# A helical minibinder against gamma-hexachlorocyclohexane dehydrochlorinase

A phenylalanine on a strand of the target, gamma-hexachlorocyclohexane dehydrochlorinase from Bacillaceae, stood out at this binding site, its ring surrounded by side chains of an 84-residue minibinder. Beyond it the site took in other nonpolar strand residues, a loop of proline and glycines, and a helix rich in charged residues.

Target sequence: MSKTLEDRIDELEARHQIYEVIANYNHGVDKKDRELFMDVWEENAIWDLGDPGGCCRNKQEILERLEISWRDVPKTHHYTVNIVVTTDMENGMATAISDLDATAMDKEGTAFVIAGTYYDRFSKSTGKWRLAERKVKIHSFTPVSDLAAAKPSTHTNG

Starting binder sequence: ENLAEEKEAALKELDELKQQAKEEMKKGEEEGNGDKLFLTVKLIFFALQFMSAVEFAKSKEEVRKLLKEGKRVLRKGVREARAL

Computed backbone of the complex, before any changes:
Amino acid sequence: MSKTLEDRIDELEARHQIYEVIANYNHGVDKKDRELFMDVWEENAIWDLGDPGGCCRNKQEILERLEISWRDVPKTHHYTVNIVVTTDMENGMATAISDLDATAMDKEGTAFVIAGTYYDRFSKSTGKWRLAERKVKIHSFTPVSDLAAAKPSTHTNG
Amino acid sequence: ENLAEEKEAALKELDELKQQAKEEMKKGEEEGNGDKLFLTVKLIFFALQFMSAVEFAKSKEEVRKLLKEGKRVLRKGVREARAL
């Protein structure tokens, strides 16, 4: 199997673009940047949140679920690390496995850290690398709490 | 309309179970009980996911399936949390 210099450059660019898609998912969801988040997805992308969260099967369903998530869990901060990408340049496809560490707080103030794994598929079907599928597997939920006794605040937090 | 009424009723039941999990979470915080805290945060997350899925559902049959499963999972979890 012989790779030209151009083939090598194309693959490196694809990996870089895929890393940015992964990063932009996090920036979009965490910073409530709807356009950025939605641009990471193919039109008929699958967002599989696992049981009981269910599965979205296109961008419209993804948008609807995103807005519910922002309402109910308004504060999140995601890190995605340990990213391993496998490319199929001939078919304009790629897969990735990565680790998720995220801080979350729901609208009622319940705070926790999520640890999980993403199983991703990407395609370049429209000339730009996008998520074709993201499957989320969550391994743990760690509460964030102060074990020392605390008195209720008498101040509004602005 | 009839779908919307079933969603509202299902969401109320799931929210009641979520609040029971939150009550146990608060007990776990007061007791310093890490196992109870871990379980209850998971249950609150599952409740949010079930409630989100109910809102997304396209049929009464889907709502009933989600409610049945959500009640089974959350009731079992709250019982386990109470035993910790």
């Amino acid at each position: 199997m012989s790779k030209t210099l151009e083939d090598r450059i194309d693959e490196l660019e694809a990996r870089h673009q895929i890393y940015e898609v992964i990063a932009n998912y996090n920036h979009g969801v965490d910073k409530k940047d709807r356009e950025l988040f939605m641009d990471v997805w193919e039109e008929n992308a699958i967002w599989d949140l696992g049981d009981p969260g269910g599965c979205c099967r296109n961008k419209q369903e993804i948008l609807e679920r995103l807005e519910i998530s922002w309402r109910d869990v308004p504060k999140t901060h995601h890190y995605t690390v340990n990213i391993v990408v496998t490319t199929d340049m001939e078919n304009g496809m790629a897969t990735a496995i990565s680790d998720l560490d995220a801080t979350a707080m729901d609208k009622e103030g319940t705070a926790f850290v999520i640890a999980g794994t993403y199983y991703d598929r990407f395609s370049k079907s429209t000339g730009k690398w996008r998520l074709a599928e993201r499957k989320v597997k969550i391994h743990s939920f760690t509460p964030v709490s102060d074990l020392a006794a605390a008195k209720p605040s008498t101040h509004t937090n602005g | 309309e009839n779908l919307a009424e079933e969603k509202e009723a299902a969401l109320k039941e799931l929210d009641e179970l979520k609040q029971q999990a939150k009550e146990e979470m608060k007990k776990g915080e007061e007791e310093g009980n890490g196992d109870k805290l871990f379980l209850t945060v998971k249950l609150i997350f599952f409740a949010l996911q079930f409630m989100s899925a109910v809102e997304f559902a396209k049929s009464k049959e889907e709502v009933r399936k989600l409610l049945k499963e959500g009640k089974r999972v959350l009731r079992k979890g709250v019982r386990e949390a109470r035993a910790l």

That phenylalanine was the target's Phe141, which met Lys42, Phe45 and Phe46 of the binder's second helix. This helix supplied most of the interface, while the first helix offered Lys18, Gln19 and Lys22 to the target's Glu108. Each design below made one change to the best design so far and was compared with it. However plausible, the structures and binding effects described here were computed, and none was measured.

## The edge around the target's Pro143

With M25F, in the binder's first helix, the design came out ahead in the prediction. Met25 had rested against the target's Thr110, whereas the phenylalanine lay against Pro143. Aromatic rings pair well with the ring of proline, which may explain the gain. The binder's Lys22 also picked up a salt bridge to the target's Asp106 and a hydrogen bond to Thr110, and the binder's Glu55 came into contact with the target's Ile68, so part of the benefit may have been indirect. Phe25 was carried forward.

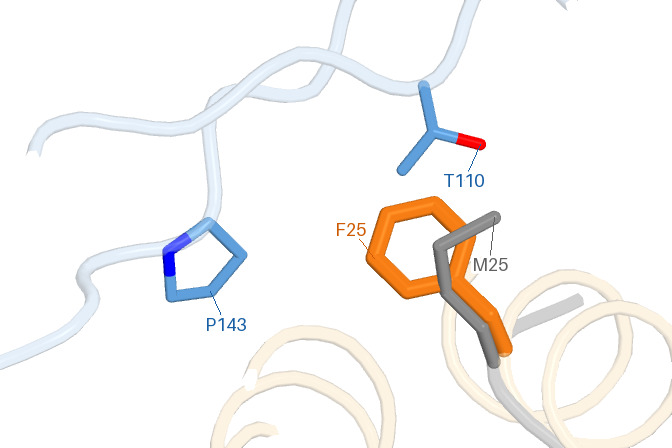
M25F beside the target's Thr110 and Pro143, with the old side chain in gray, the new one in orange and target residues in blue. Throughout, dashed lines are the polar contacts of just the one model drawn; the text follows the consensus of the predictions, so the two can differ.

E29R, a turn further along the same helix, was predicted to be harmful. Glu29 had formed a hydrogen bond with the target's Ser145, which the arginine only grazed. A carboxylate is a good acceptor for a serine hydroxyl, and arginine probably could not take over that role. A new salt bridge between the binder's Lys58 and the target's Glu64 did not make up the difference, and Glu29 stayed.

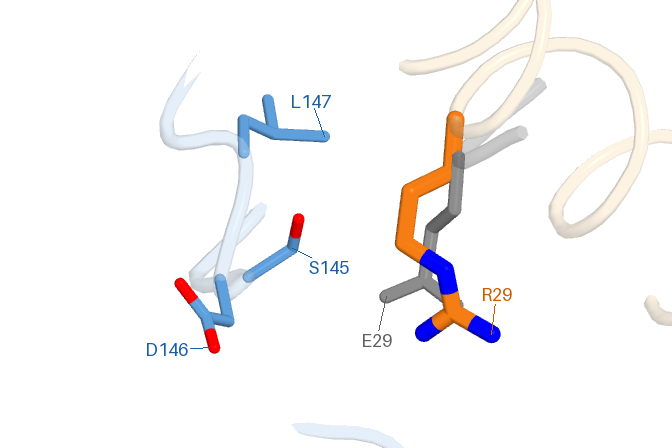
E29R with the target's Ser145, Asp146 and Leu147.

The modelled interaction became much weaker with V41W, in the second helix. Val41 had nestled among the target's Phe112, Phe141 and Pro143, and with tryptophan there the binder could no longer be placed reliably on the target. That left no new contacts to interpret, but the likely cause was an indole too large for a space that suited valine. The change was dropped.

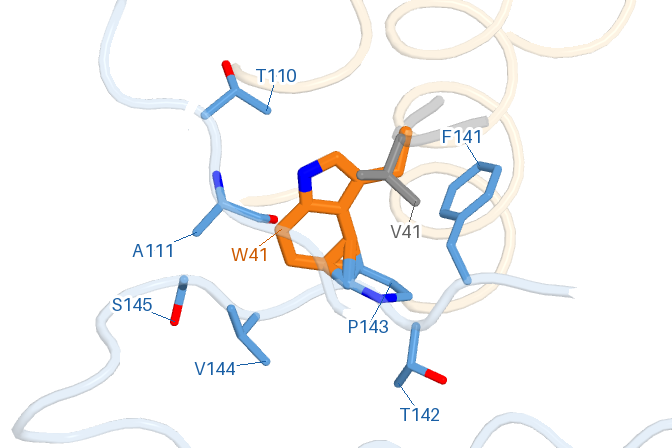
V41W with the target's Thr110, Ala111 and the stretch from Phe141 to Ser145.

## Along the binder's second helix

A53Q was predicted to be helpful. The short Ala53 had scarcely reached the target's Pro52, Gly53 and Arg65. Glutamine extended far enough to form a hydrogen bond with the backbone of Pro52 and to lie along Gly53 and Gly54. Glycines leave a loop's backbone accessible, so a long side chain with a donor at its tip plausibly suited this surface. The binder's Gln49 also gained a hydrogen bond to the target's Arg65. Gln53 joined Phe25 in the best design so far.

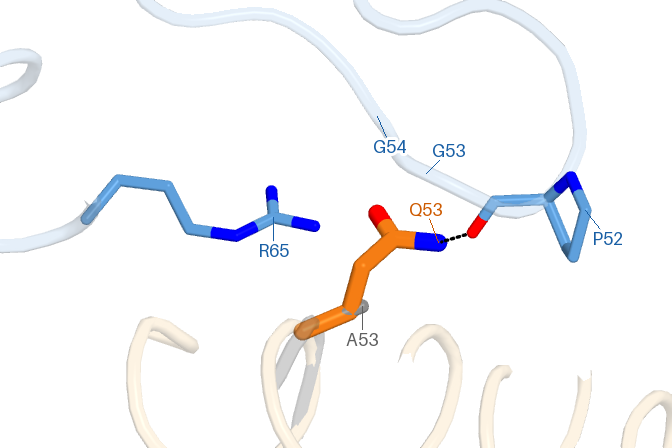
A53Q with the target's Pro52, Gly53, Gly54 and Arg65.

The design carrying L37Y came out behind in the prediction. Leucine and tyrosine both leaned on the target's Pro143, and the binder's Ile44 even gained contact with the target's Thr110, so the contacts did not explain the loss. The larger, stiffer side chain may have been harder to accommodate. Leu37 was retained.

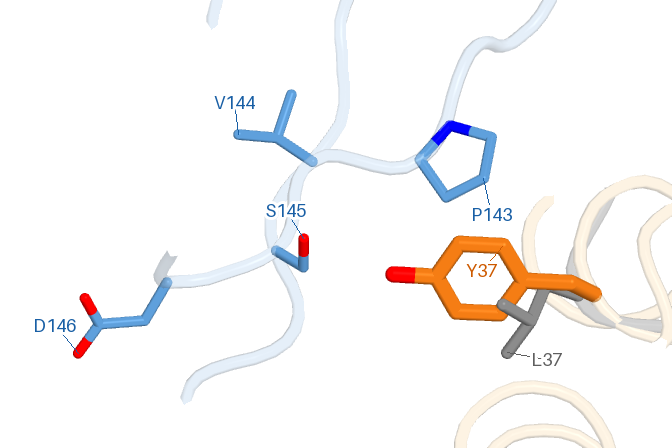
L37Y with the target's Pro143, Val144, Ser145 and Asp146.

F56Q, toward the other end of the helix, made the modelled interaction much stronger. Phe56 had pressed a nonpolar ring against the target's Glu61 and Glu64. Glutamine formed hydrogen bonds with the backbone of Glu61 and with Glu64 and Arg65, while fitting closely against the latter two. An amide can both donate and accept hydrogen bonds, which probably matched this mixture of charges far better than the ring had. The binder's Ser52 lost its hydrogen bond to Arg65 in the process, but the change was kept alongside Phe25 and Gln53.

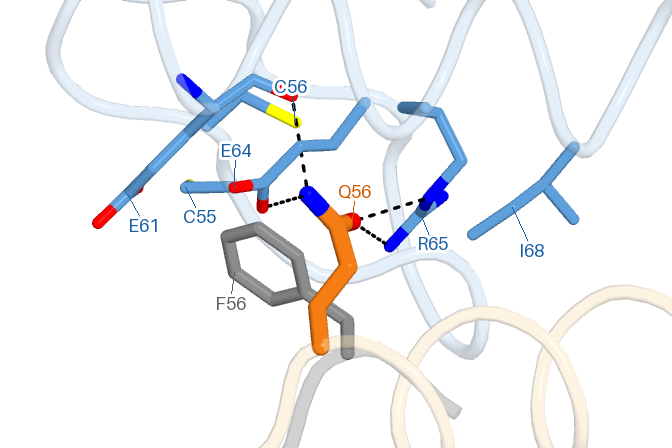
F56Q with target residues including Glu61, Glu64, Arg65 and Ile68.

## Beside the target's prolines

F38Y left the design level in the prediction. Either ring lay against the target's Thr142 and Pro143, and the added hydroxyl found no hydrogen-bonding partner on the target. The contact seemed to rest on the ring that the two residues share, and Phe38 remained.

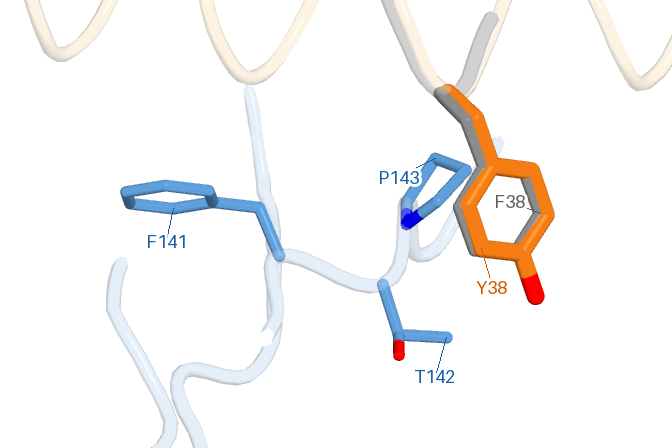
F38Y with the target's Phe141, Thr142 and Pro143.

At the neighbouring binder position, L37S was predicted to be harmless. Serine gave up most of leucine's contact with the target's Pro143, while the binder's Phe25 gained contact with the target's Thr110. Taken with the tyrosine design, this suggested that position 37 could spare bulk more easily than it could accept a large ring. With no advantage predicted, the change was not adopted.

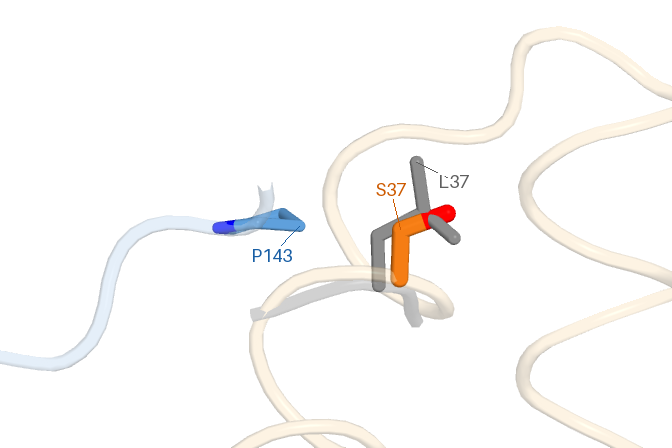
L37S with the target's Pro143.

The modelled interaction stayed about as strong with Q53R. Like glutamine, arginine formed a hydrogen bond with the backbone of the target's Pro52 and ran along Gly53 and Gly54, although it also brought a positive charge near the target's Arg65. Reach and a donor group, both missing from alanine's side chain, appeared to be what mattered here, and any repulsion had little net effect. Gln53 was left in place.

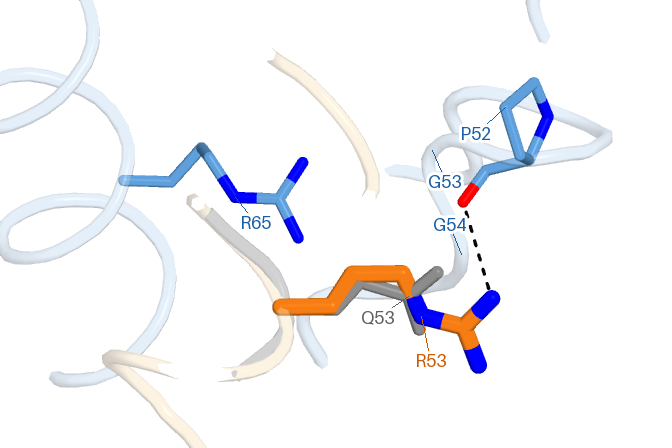
Q53R with the target's Pro52, Gly53, Gly54 and Arg65.

## Facing the target's charged helix

L48H came out neither ahead nor behind in the prediction. Leu48 had touched the target's Asp72. Histidine kept that contact, extended to Val73 and Asp106, and formed a hydrogen bond with Asp106. Polar groups must shed water to pair with each other, and that cost may have cancelled the value of the new bond. The best design so far kept Leu48.

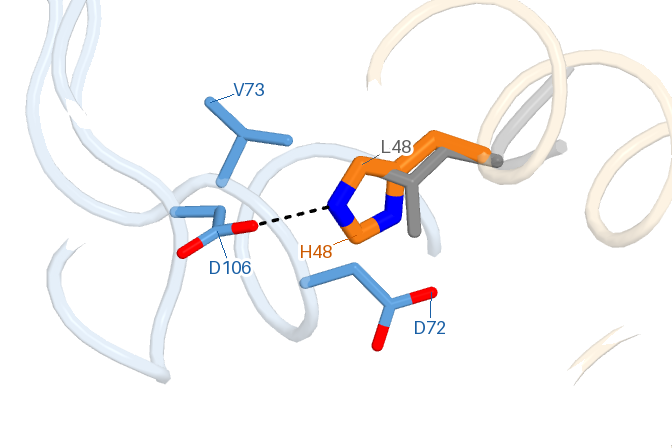
L48H with the target's Asp72, Val73 and Asp106.

E55V was predicted to be very harmful. Glu55 had lain against the target's Ile68 and formed a salt bridge with Arg71, despite the like charge of Asp72 nearby. Valine held no consistent contact with the target, and the binder shifted position. Its Leu48 lost contact with the target's Asp72, and its Gln56 lost the hydrogen bonds to Glu64 and Arg65. The glutamate therefore seemed to anchor this stretch of the interface, though valine's poorer fit to helical structure could also have contributed. Glu55 stayed.

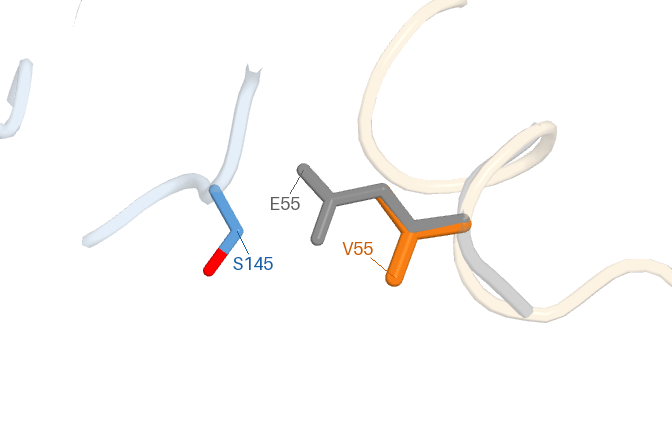
E55V, with the old binder laid onto the new pose and the target's Ser145 drawn.

With S52Y, the design fell far behind in the prediction. Ser52 had sat against the target's Arg65, and tyrosine spread across Arg65, Ile68, Ser69 and Asp72. The binder's Phe25 gained contact with the target's Thr110, but its Gln49 lost the hydrogen bond to Arg65. The broader contact may have reflected crowding, with a large ring wedged against the target's helix and disturbing the polar pairings around Arg65. The change was set aside.

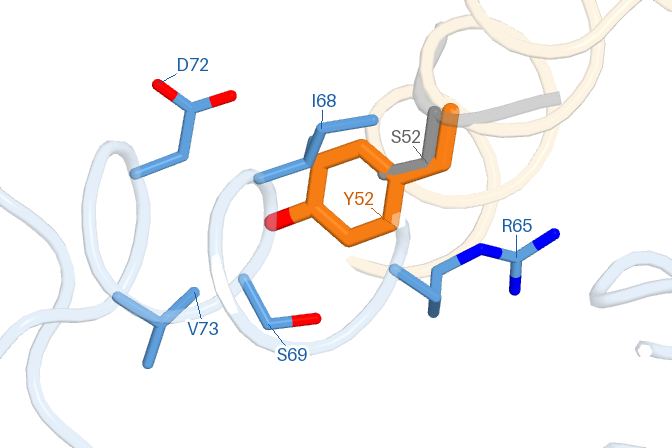
S52Y with the target's Arg65, Ile68, Ser69, Asp72 and Val73.

Q56S weakened the modelled interaction. Glutamine's hydrogen bonds to the target's Glu61 backbone, Glu64 and Arg65 disappeared, and serine merely brushed Glu64, Arg65 and Ile68. The binder's Leu48 also came away from the target's Asp72. Since phenylalanine had size without polarity and serine had polarity without length, position 56 probably needed both reach and hydrogen bonding. Gln56 was retained.

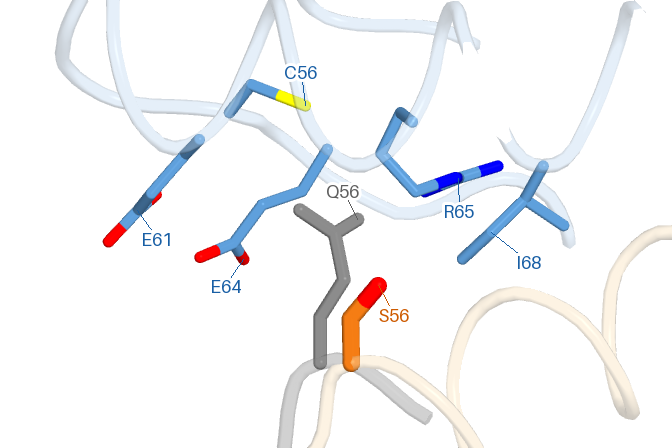
Q56S with the target's Cys56, Glu61, Glu64, Arg65 and Ile68.

## On either side of the binder's Phe45

F46M made no clear difference to the modelled interaction. Phe46 had spanned the target's Pro52 and Phe141, whereas methionine reached only Pro52, and the binder's Phe45 lost contact with the target's Ile114. The contacts did not explain why these losses were tolerated, though a flexible nonpolar chain may have covered Pro52 well enough. Phe46 stayed.

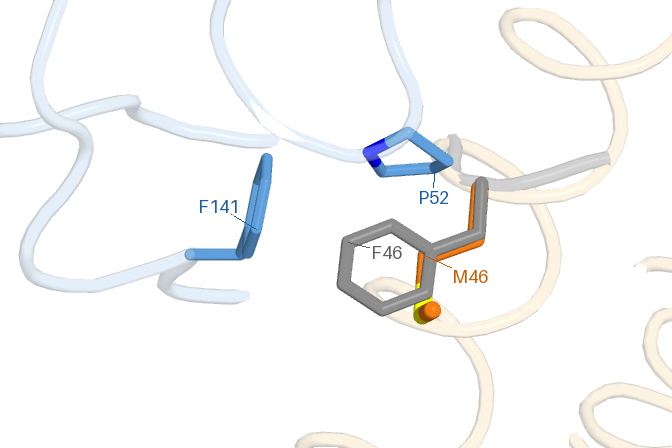
F46M with the target's Pro52 and Phe141.

I44T was predicted to be harmless. Isoleucine and threonine each made only glancing contact with the target's Asp106 and Thr110, so there was apparently little to lose by shrinking the side chain and little to gain from a hydroxyl. The change was not carried forward.

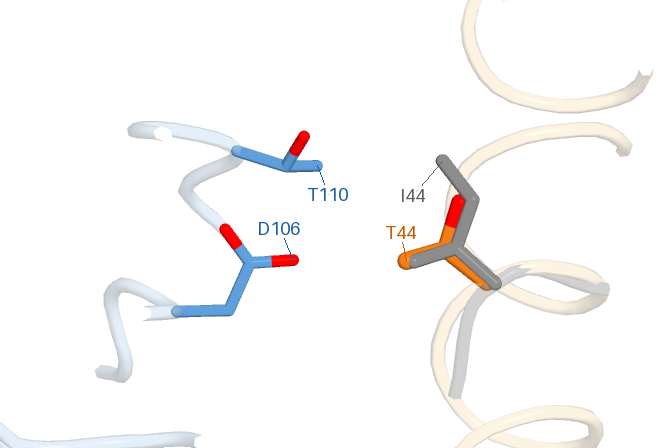
I44T with the target's Asp106 and Thr110.

## The whole interface

The best design overall was M25F+A53Q+F56Q. It came out far ahead of the starting binder in the prediction, and its interface was modelled with confidence.

Final binder sequence: ENLAEEKEAALKELDELKQQAKEEFKKGEEEGNGDKLFLTVKLIFFALQFMSQVEQAKSKEEVRKLLKEGKRVLRKGVREARAL

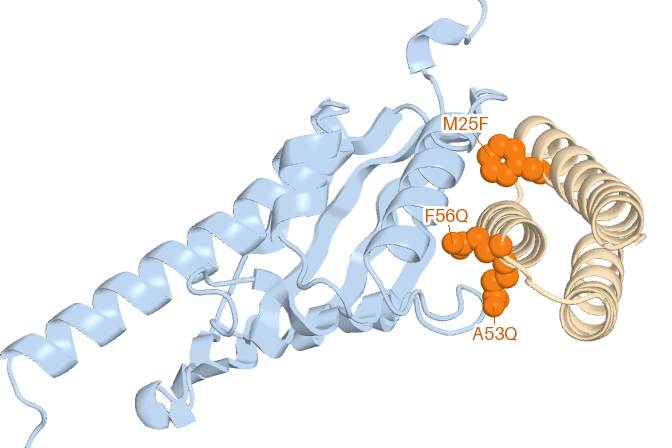
The final complex, with the target in pale blue, the binder in pale orange and the side chains that differ from the start as orange spheres.

Over the target's strands, the predictions favored a close-fitting nonpolar surface, with a compact valine at binder position 41 and an aromatic ring at 25 against the target's Pro143. The binder's Phe45 covered the target's Phe112, Ile114, Ile138 and Phe141, its Lys18 and Lys22 paired with the target's Glu108, and its Gln49 bonded to the target's Arg65, although none of these was varied.

Toward the target's loop and charged helix, the predictions favored long polar side chains: glutamine or arginine at binder position 53 for the Pro52 backbone, glutamate at 55 for Arg71, and glutamine at 56 for Glu61, Glu64 and Arg65. Binder positions 38, 44, 46 and 48 each tolerated the one alternative tried, as 37 tolerated serine. The changes to avoid, according to the predictions, were large rings at 37 and especially at 41 and 52, arginine at 29, valine at 55, and either a nonpolar ring or a short serine at 56.